Designing a minibinder for an ArpU family regulator

The target is an ArpU family phage packaging/lysis transcriptional regulator from Ligilactobacillus, possibly just one domain of it.

Target sequence: MNDKEKEIIKQVKRFFYKDYPKYKQLSVFADLSSVNFDGVKSSSNINHQEQRMVKAIEAKNIVEMVNTIIDNICDSRYKTILKKCYLQNVPKWQVENELMYSHSTFYKLQNEALLLFAELFNKIIEVTI

The site spans the target's helical stretches V54 to N72 and L120 to I125, plus loop residue E126. It mixes hydrophobic side chains, such as I62, M65, I69, I124 and I125, with polar and charged ones.

The 87-residue starting binder: QIRTSPKGAIHALKLVTKISKKQEKKARKLLKKAAKDGSKKTRLKVKKKIEKLLKGSTKNPKSVKPVLNFVLGIKNKLKKDKDDDDN

Computed backbone of the complex, before any changes:
Amino acid sequence: MNDKEKEIIKQVKRFFYKDYPKYKQLSVFADLSSVNFDGVKSSSNINHQEQRMVKAIEAKNIVEMVNTIIDNICDSRYKTILKKCYLQNVPKWQVENELMYSHSTFYKLQNEALLLFAELFNKIIEVTI
Amino acid sequence: QIRTSPKGAIHALKLVTKISKKQEKKARKLLKKAAKDGSKKTRLKVKKKIEKLLKGSTKNPKSVKPVLNFVLGIKNKLKKDKDDDDN
Repeated sequence: MNDKEKEIIKQVKRFFYKDYPKYKQLSVFADLSSVNFDGVKSSSNINHQEQRMVKAIEAKNIVEMVNTIIDNICDSRYKTILKKCYLQNVPKWQVENELMYSHSTFYKLQNEALLLFAELFNKIIEVTI
Repeated sequence: QIRTSPKGAIHALKLVTKISKKQEKKARKLLKKAAKDGSKKTRLKVKKKIEKLLKGSTKNPKSVKPVLNFVLGIKNKLKKDKDDDDN
């Protein structure tokens, strides 16, 4: 595995650990706001709430696109590793045990899954993750 | 930071639907129109036209709408029968 691939994997892990949870939290706000704020007028905060809603919908679009990419991965091993480890935050040791992989096999498959995700995501988005 | 070119949008559509070369050419033309004009009204019109173009071709109909919302930057809170929300 070359240095470029190692850097891509690092960036994808950072996306899933730092950016994706932030987007997921914001996206929940879009759903809660549609229930809690629909039809409610407050005096001085309307512009601020509208800005928050736009950001929340944008985050929801990102979360849904990430889920769509992963759901359309053909190799069930890569799909399962990405879903369990990075969307559901199941500890890696538990996923290794559930899938009955050795540590070395799991590490290899995880790296391959992250590179595949980056390839699909980068083809769709013009910014590198 | 999060932008999608017409080429990238085609890759996303191919991920979730089986499109013919003819459909791809038409979709690319529509996506270029949305990228060039950039207005929210044009983006919503293009979304609607691509949804119609791909009707019956999707592997999973649920997947086309999230892809189009993402690649066209649709920021509407609620979707109604009409796609003419200017916000």

All structures and outcomes here are computed predictions that no experiment has verified. Each mutant is built on and compared with the reference, the best design so far. Substitutions always refer to the binder.

Mutant 1. S63, in binder helix 4, grazes target T68 and N72. Can I order S63L without worrying about losing binding? Prediction: No, binding likely drops sharply. No reliable complex emerges. Leucine may be too bulky or greasy beside these polar residues.

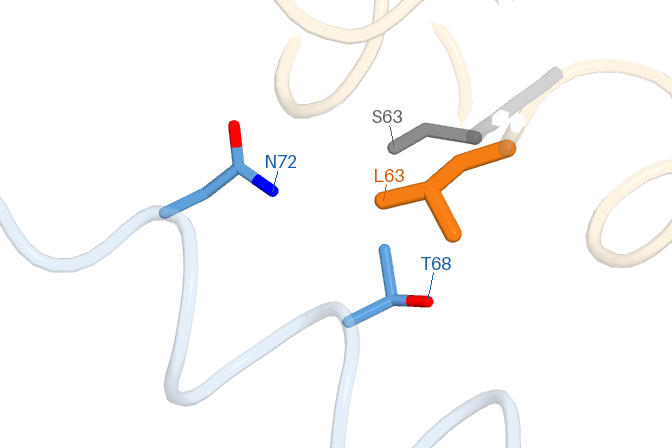
S63L beside target T68 and N72, with the old side chain gray, the new one orange and target residues blue. Each close-up shows one of several predicted models, with close polar atoms joined by dashes; the text counts only contacts that most of the models share.

Mutant 2. Binder loop residue S5 rests against target E126 and hydrogen bonds to it through the backbone. Which label fits S5L: beneficial, detrimental or neutral? Prediction: Strongly detrimental. The binder's placement becomes uncertain. A small polar residue probably suits the neighboring glutamate better than leucine does.

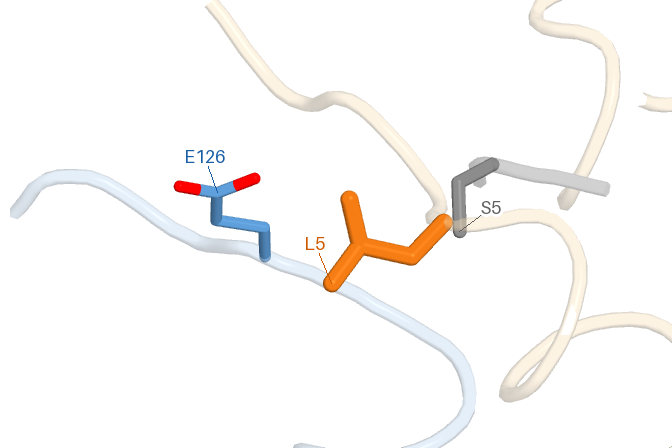
S5L beside target E126.

Mutant 3. Binder loop residue R3 shares a backbone-to-backbone hydrogen bond with target E126. Is it true that R3M would impair recognition? Prediction: True, and severely. The model finds no dependable docking. Methionine could make the same backbone bond, so that contact does not explain the loss.

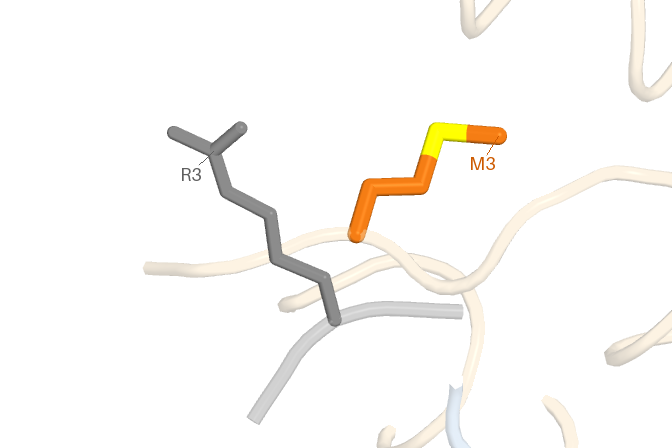
The binder at R3M.

Mutant 4. L15, in binder helix 1, packs against target I69 and N72. Does L15A weaken or strengthen the association? Prediction: Weakens it greatly. No clear binding mode remains. Alanine is probably too short to cover I69.

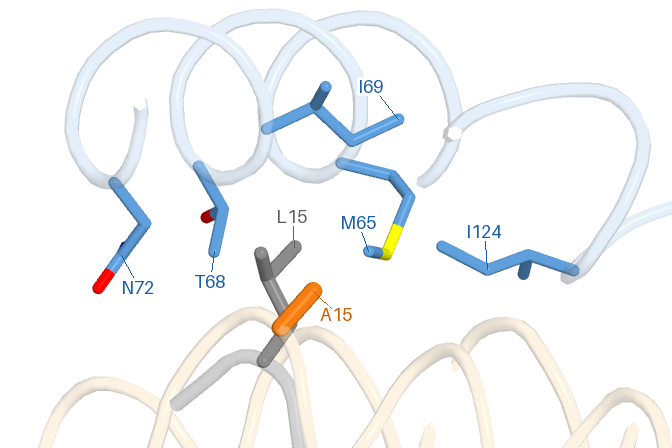
L15A with target M65, T68, I69, N72 and I124.

Mutant 5. L15N changes the same leucine, which lies on target I69 and N72. Can I order it without risking binding? Prediction: No, binding should fall steeply. The complex is again uncertain. Asparagine is near leucine in size but polar, so the position seems to need hydrophobicity as well as reach.

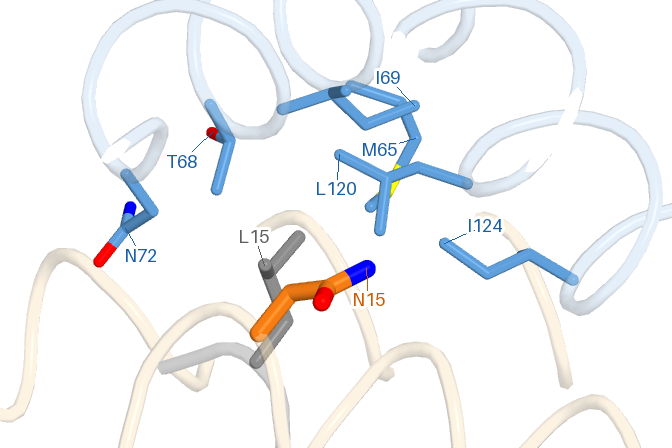
L15N with target M65, T68, I69, N72, L120 and I124.

Mutant 6. Binder I2 packs against target I62 and I125, binder N69 brushes target N61, and binder K77 has no lasting contact. Is the combination of I2L, N69M and K77Y beneficial, detrimental or neutral? Prediction: Highly detrimental. The binder cannot be placed reliably, and this mutant cannot show which substitution is responsible.

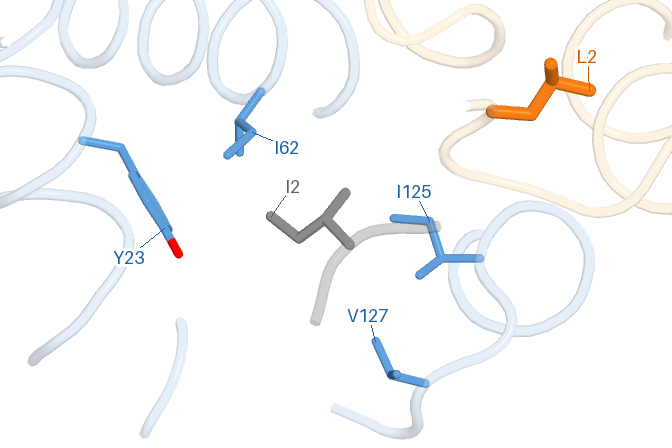
I2L with target Y23, I62, I125 and V127.

Mutant 7. P66, in binder helix 4, lightly touches target E64 and T68. Is it true that P66V would impair recognition? Prediction: Not true; recognition would improve. V66 packs against target E64, although binder S5 loses its backbone bond to target E126. Valine may fit the glutamate's carbon stem better, and it restores a backbone NH to the helix. This mutant becomes the reference.

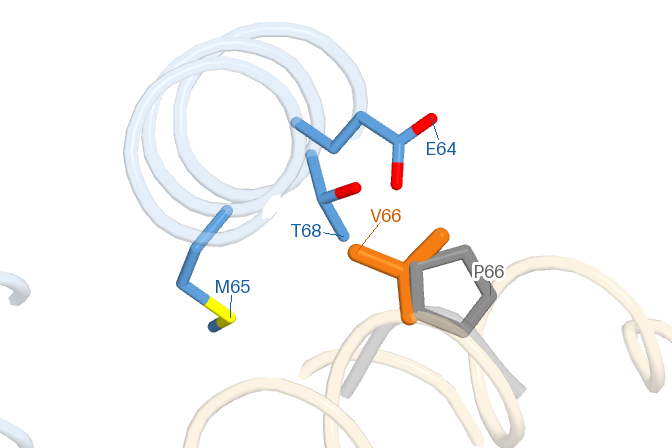
P66V with target E64, M65 and T68.

Mutant 8. Binder V16 skims target T68 and N72, binder N60 has no stable contact, and binder F70 packs against target N61, I62, M65 and I125. Do V16M, N60Q and F70L together weaken or strengthen the association? Prediction: They weaken it greatly. No convincing complex forms. Losing the aromatic ring is a plausible cause, but it is not isolated here.

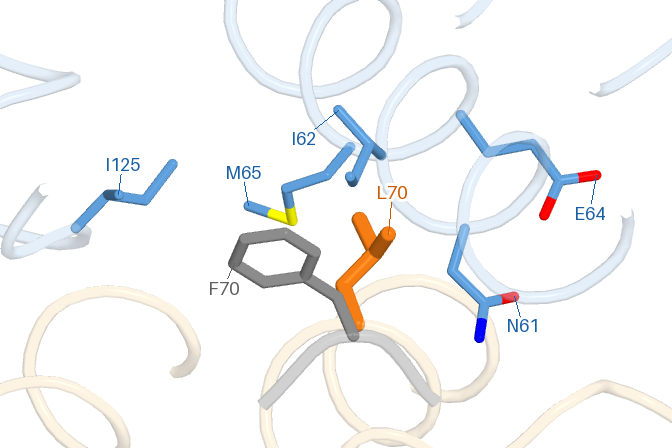
F70L with target N61, I62, E64, M65 and I125.

Mutant 9. F70V alone replaces the ring in binder helix 4 that sits on target N61, I62, M65 and I125. Can I order it without losing binding? Prediction: No, expect a large drop. Docking becomes unreliable. Valine is hydrophobic but probably too small to bridge the two target stretches.

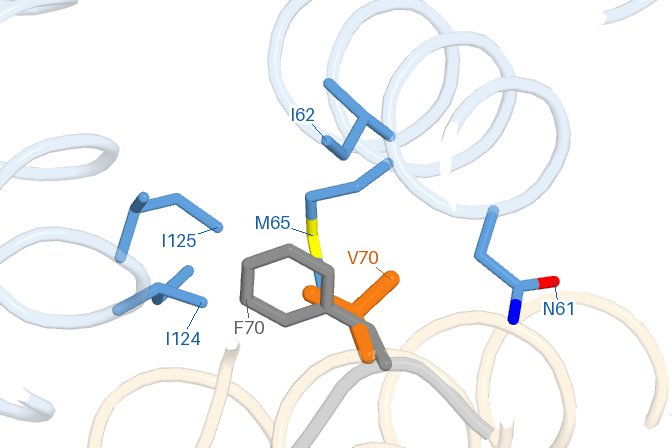
F70V with target N61, I62, M65, I124 and I125.

Mutant 10. K40, in binder helix 3, makes no lasting contact with the target. Which label fits K40L: beneficial, detrimental or neutral? Prediction: Strongly beneficial. L40 also stays off the target, while binder F70 picks up target I124. The effect seems indirect, perhaps through a steadier binder fold. The reference now carries P66V and K40L.

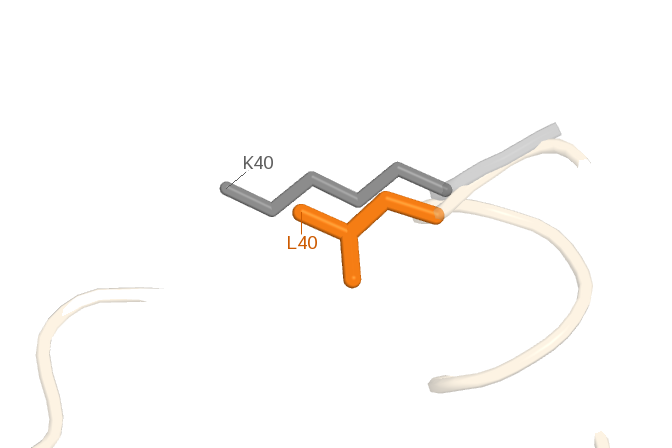
The binder at K40L.

Mutant 11. In this reference, binder I2 rests on target I125. Would I2L alone impair recognition? Prediction: Yes, severely. The binding mode is no longer clear. Leucine and isoleucine differ only in branching, so shape may matter here.

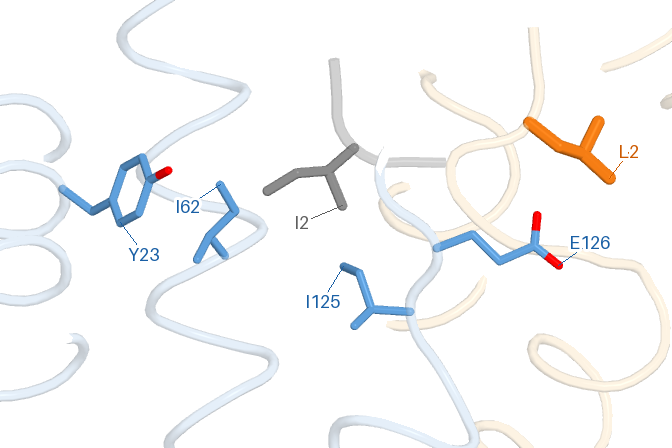
I2L with target Y23, I62, I125 and E126.

Mutant 12. Binder I2 touches target I125, while binder loop residues L78 and K80 have no stable contacts. Do I2N, L78Y and K80L weaken or strengthen the association? Prediction: They weaken it greatly. The binder shifts, with L80 on target I57 and neither N2 nor Y78 holding a contact. The new packing apparently cannot offset the other changes.

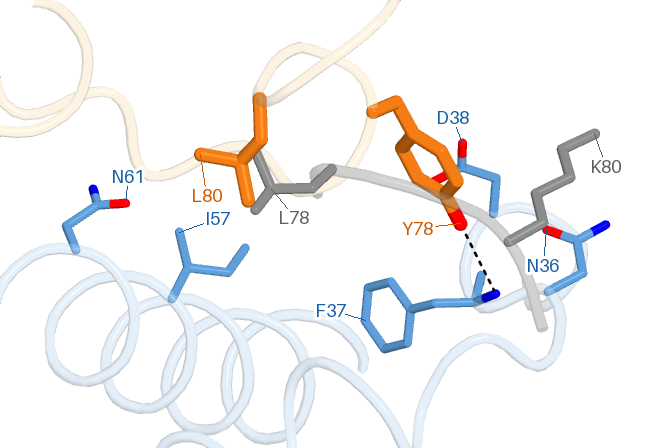
K80L and L78Y with target N36, F37, D38, I57 and N61.

Mutant 13. Binder L15 covers target I69 and N72, binder F70 covers target N61, I62, M65, I124 and I125, and binder K80 has no steady partner. Can I safely order L15H, F70L and K80I together? Prediction: No, binding likely falls sharply. No trustworthy complex results. Altering both hydrophobic anchors is a likely reason, though blame cannot be apportioned.

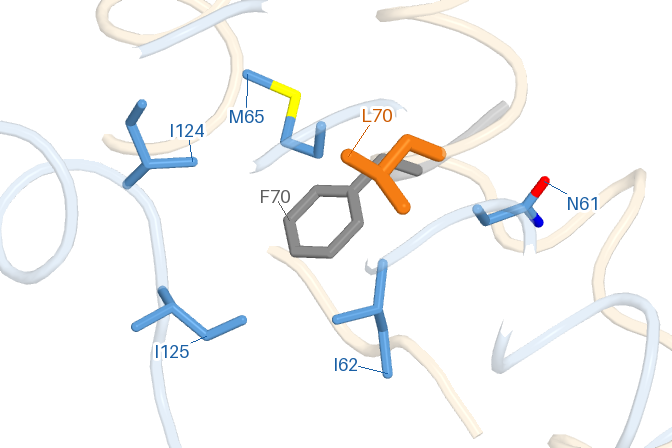
F70L with target N61, I62, M65, I124 and I125.

Mutant 14. I2M replaces the binder isoleucine that lies on target I125. Is it beneficial, detrimental or neutral? Prediction: Strongly detrimental. The model cannot settle on a placement. Flexible methionine may hold this loop less well than isoleucine in this reference.

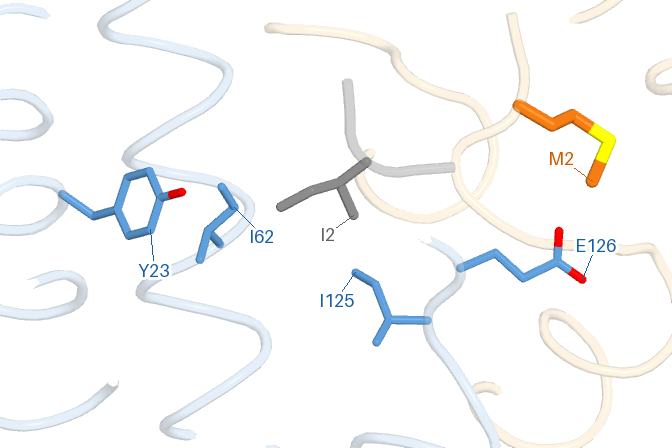
I2M with target Y23, I62, I125 and E126.

Mutant 15. Binder I2 packs against target I125, binder H11 in helix 1 leans on target K123, and binder loop residue N76 grazes target I57. Is it true that I2M, H11N and N76A together would impair recognition? Prediction: Not true; recognition would improve. N11 hydrogen bonds to the backbone of target K123, A76 still grazes I57, and M2 has no lasting contact. Binder K7 gains target E126, while binder F70 loses target I124. Since I2M alone is unfavorable, H11N, N76A or both apparently compensate, possibly through the new hydrogen bond. All three substitutions join the reference.

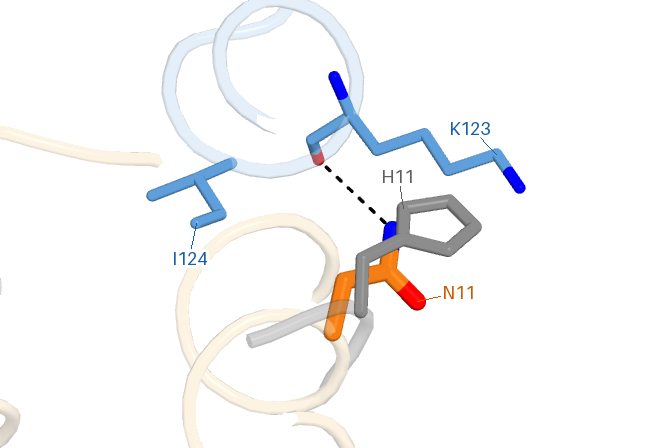
H11N with target K123 and I124.

Mutant 16. Binder R3 now only brushes target E58 and I62. Does R3Q weaken or strengthen the association? Prediction: Weakens it. The binder moves, and Q3 bonds backbone to backbone with target E126 and hydrogen bonds to target T128. Binder M2 gains target Y23, I62 and F121, while binder K7 leaves E126. The added contacts do not explain the decline. As with R3M, losing positive charge near target glutamates may matter.

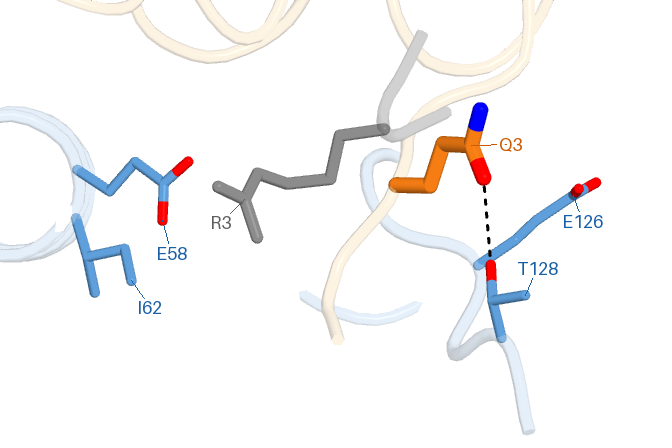
R3Q with target E58, I62, E126 and T128.

Mutant 17. G8, in binder helix 1, skims target K123, I124 and E126. Binder L15 covers target I69 and N72, and binder F70 covers target I62, M65 and I125. Can I order G8D, L15N and F70Y together without losing binding? Prediction: No, binding should drop steeply. The complex is poorly defined. L15N was damaging by itself earlier, so the other substitutions cannot be judged.

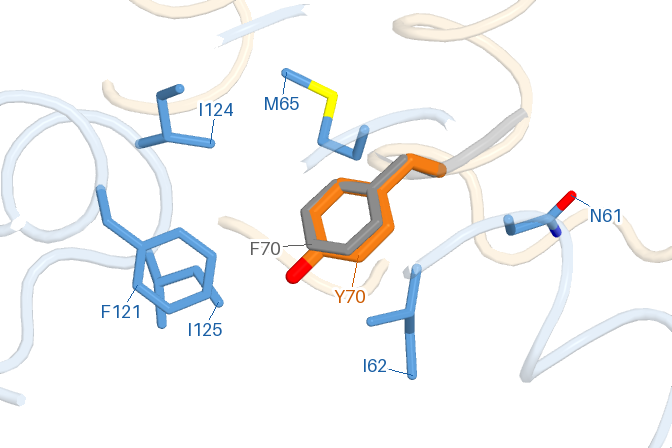
F70Y with target N61, I62, M65, F121, I124 and I125.

Mutant 18. A12, in binder helix 1, sits against target I124. Which label fits A12H: beneficial, detrimental or neutral? Prediction: Highly detrimental. No reliable arrangement is found. A polar ring probably crowds this tight hydrophobic spot.

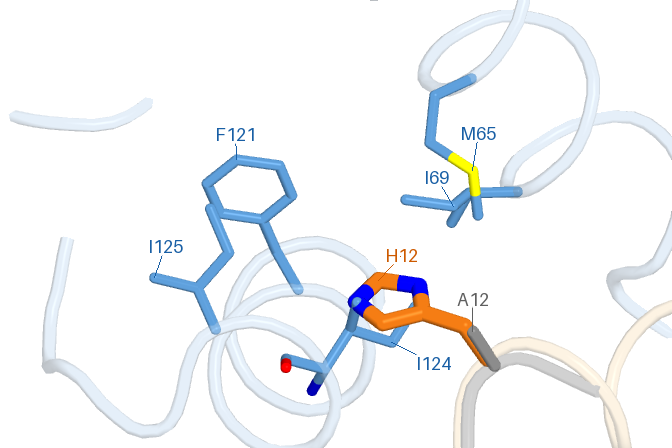
A12H with target M65, I69, F121, I124 and I125.

Mutant 19. Binder loop residue K75 packs against target V54 and E58 and forms a salt bridge with E58. Is it true that K75Q would impair recognition? Prediction: True. The binder repositions, with Q75 on target I57 and hydrogen bonded to the backbone of target A30. Binder M2 gains target F15, Y23 and I62, while binder T4 and K7 lose target I124 and E126, respectively. Neutral glutamine cannot keep the salt bridge, which likely helps orient the binder.

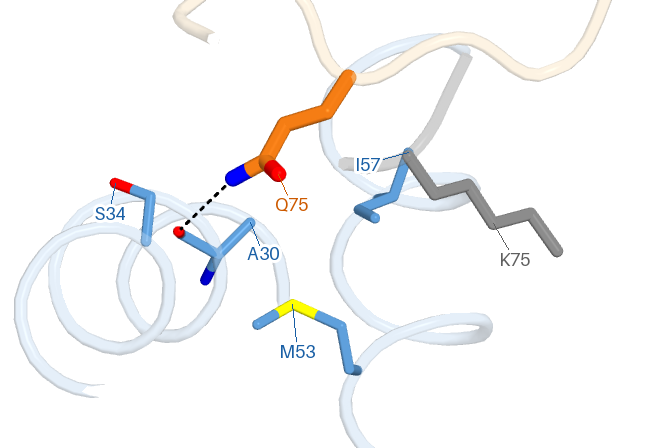
K75Q with target A30, S34, M53 and I57.

The best design overall is mutant 15, carrying I2M, H11N, K40L, P66V and N76A. It is predicted to bind far better than the start, with a confidently modelled interface.

Final sequence: QMRTSPKGAINALKLVTKISKKQEKKARKLLKKAAKDGSLKTRLKVKKKIEKLLKGSTKNPKSVKVVLNFVLGIKAKLKKDKDDDDN

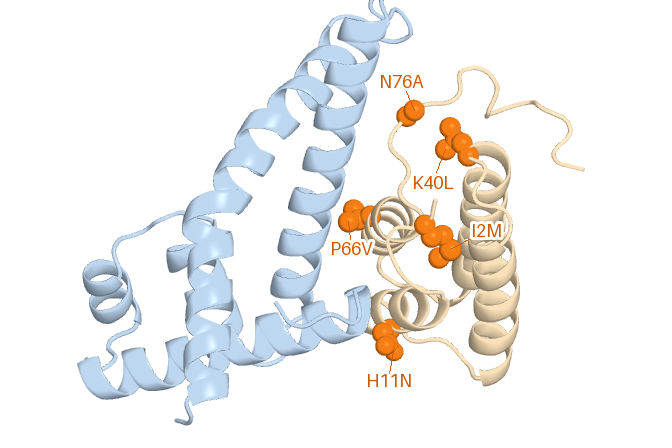
The final complex, with the target pale blue, the binder pale orange and side chains that differ from the start as orange spheres.

The predictions favor a hydrophobic center: a large aromatic at binder F70 over target I62, M65 and I125, leucine at L15 against target I69 and N72, and a small residue at A12 against target I124. Binder V66 and V67 extend the packing to target E64 and M65, and binder T4 rests on target I124 and I125.

At the edges, they favor polar partners: binder K75 paired with target E58, binder S5 and K7 at target E126, and binder N11 bonded to the backbone of target K123, though N11 is never tested alone. The backbone of binder I74 bonds to target N61. Away from the interface, leucine is preferred to lysine at binder position 40.

They argue against shrinking F70 or L15, making L15 polar, putting bulky residues at S5, A12 or S63, and neutralizing R3 or K75. Binder position 2 depends on its context, so even a conservative substitution there needs checking.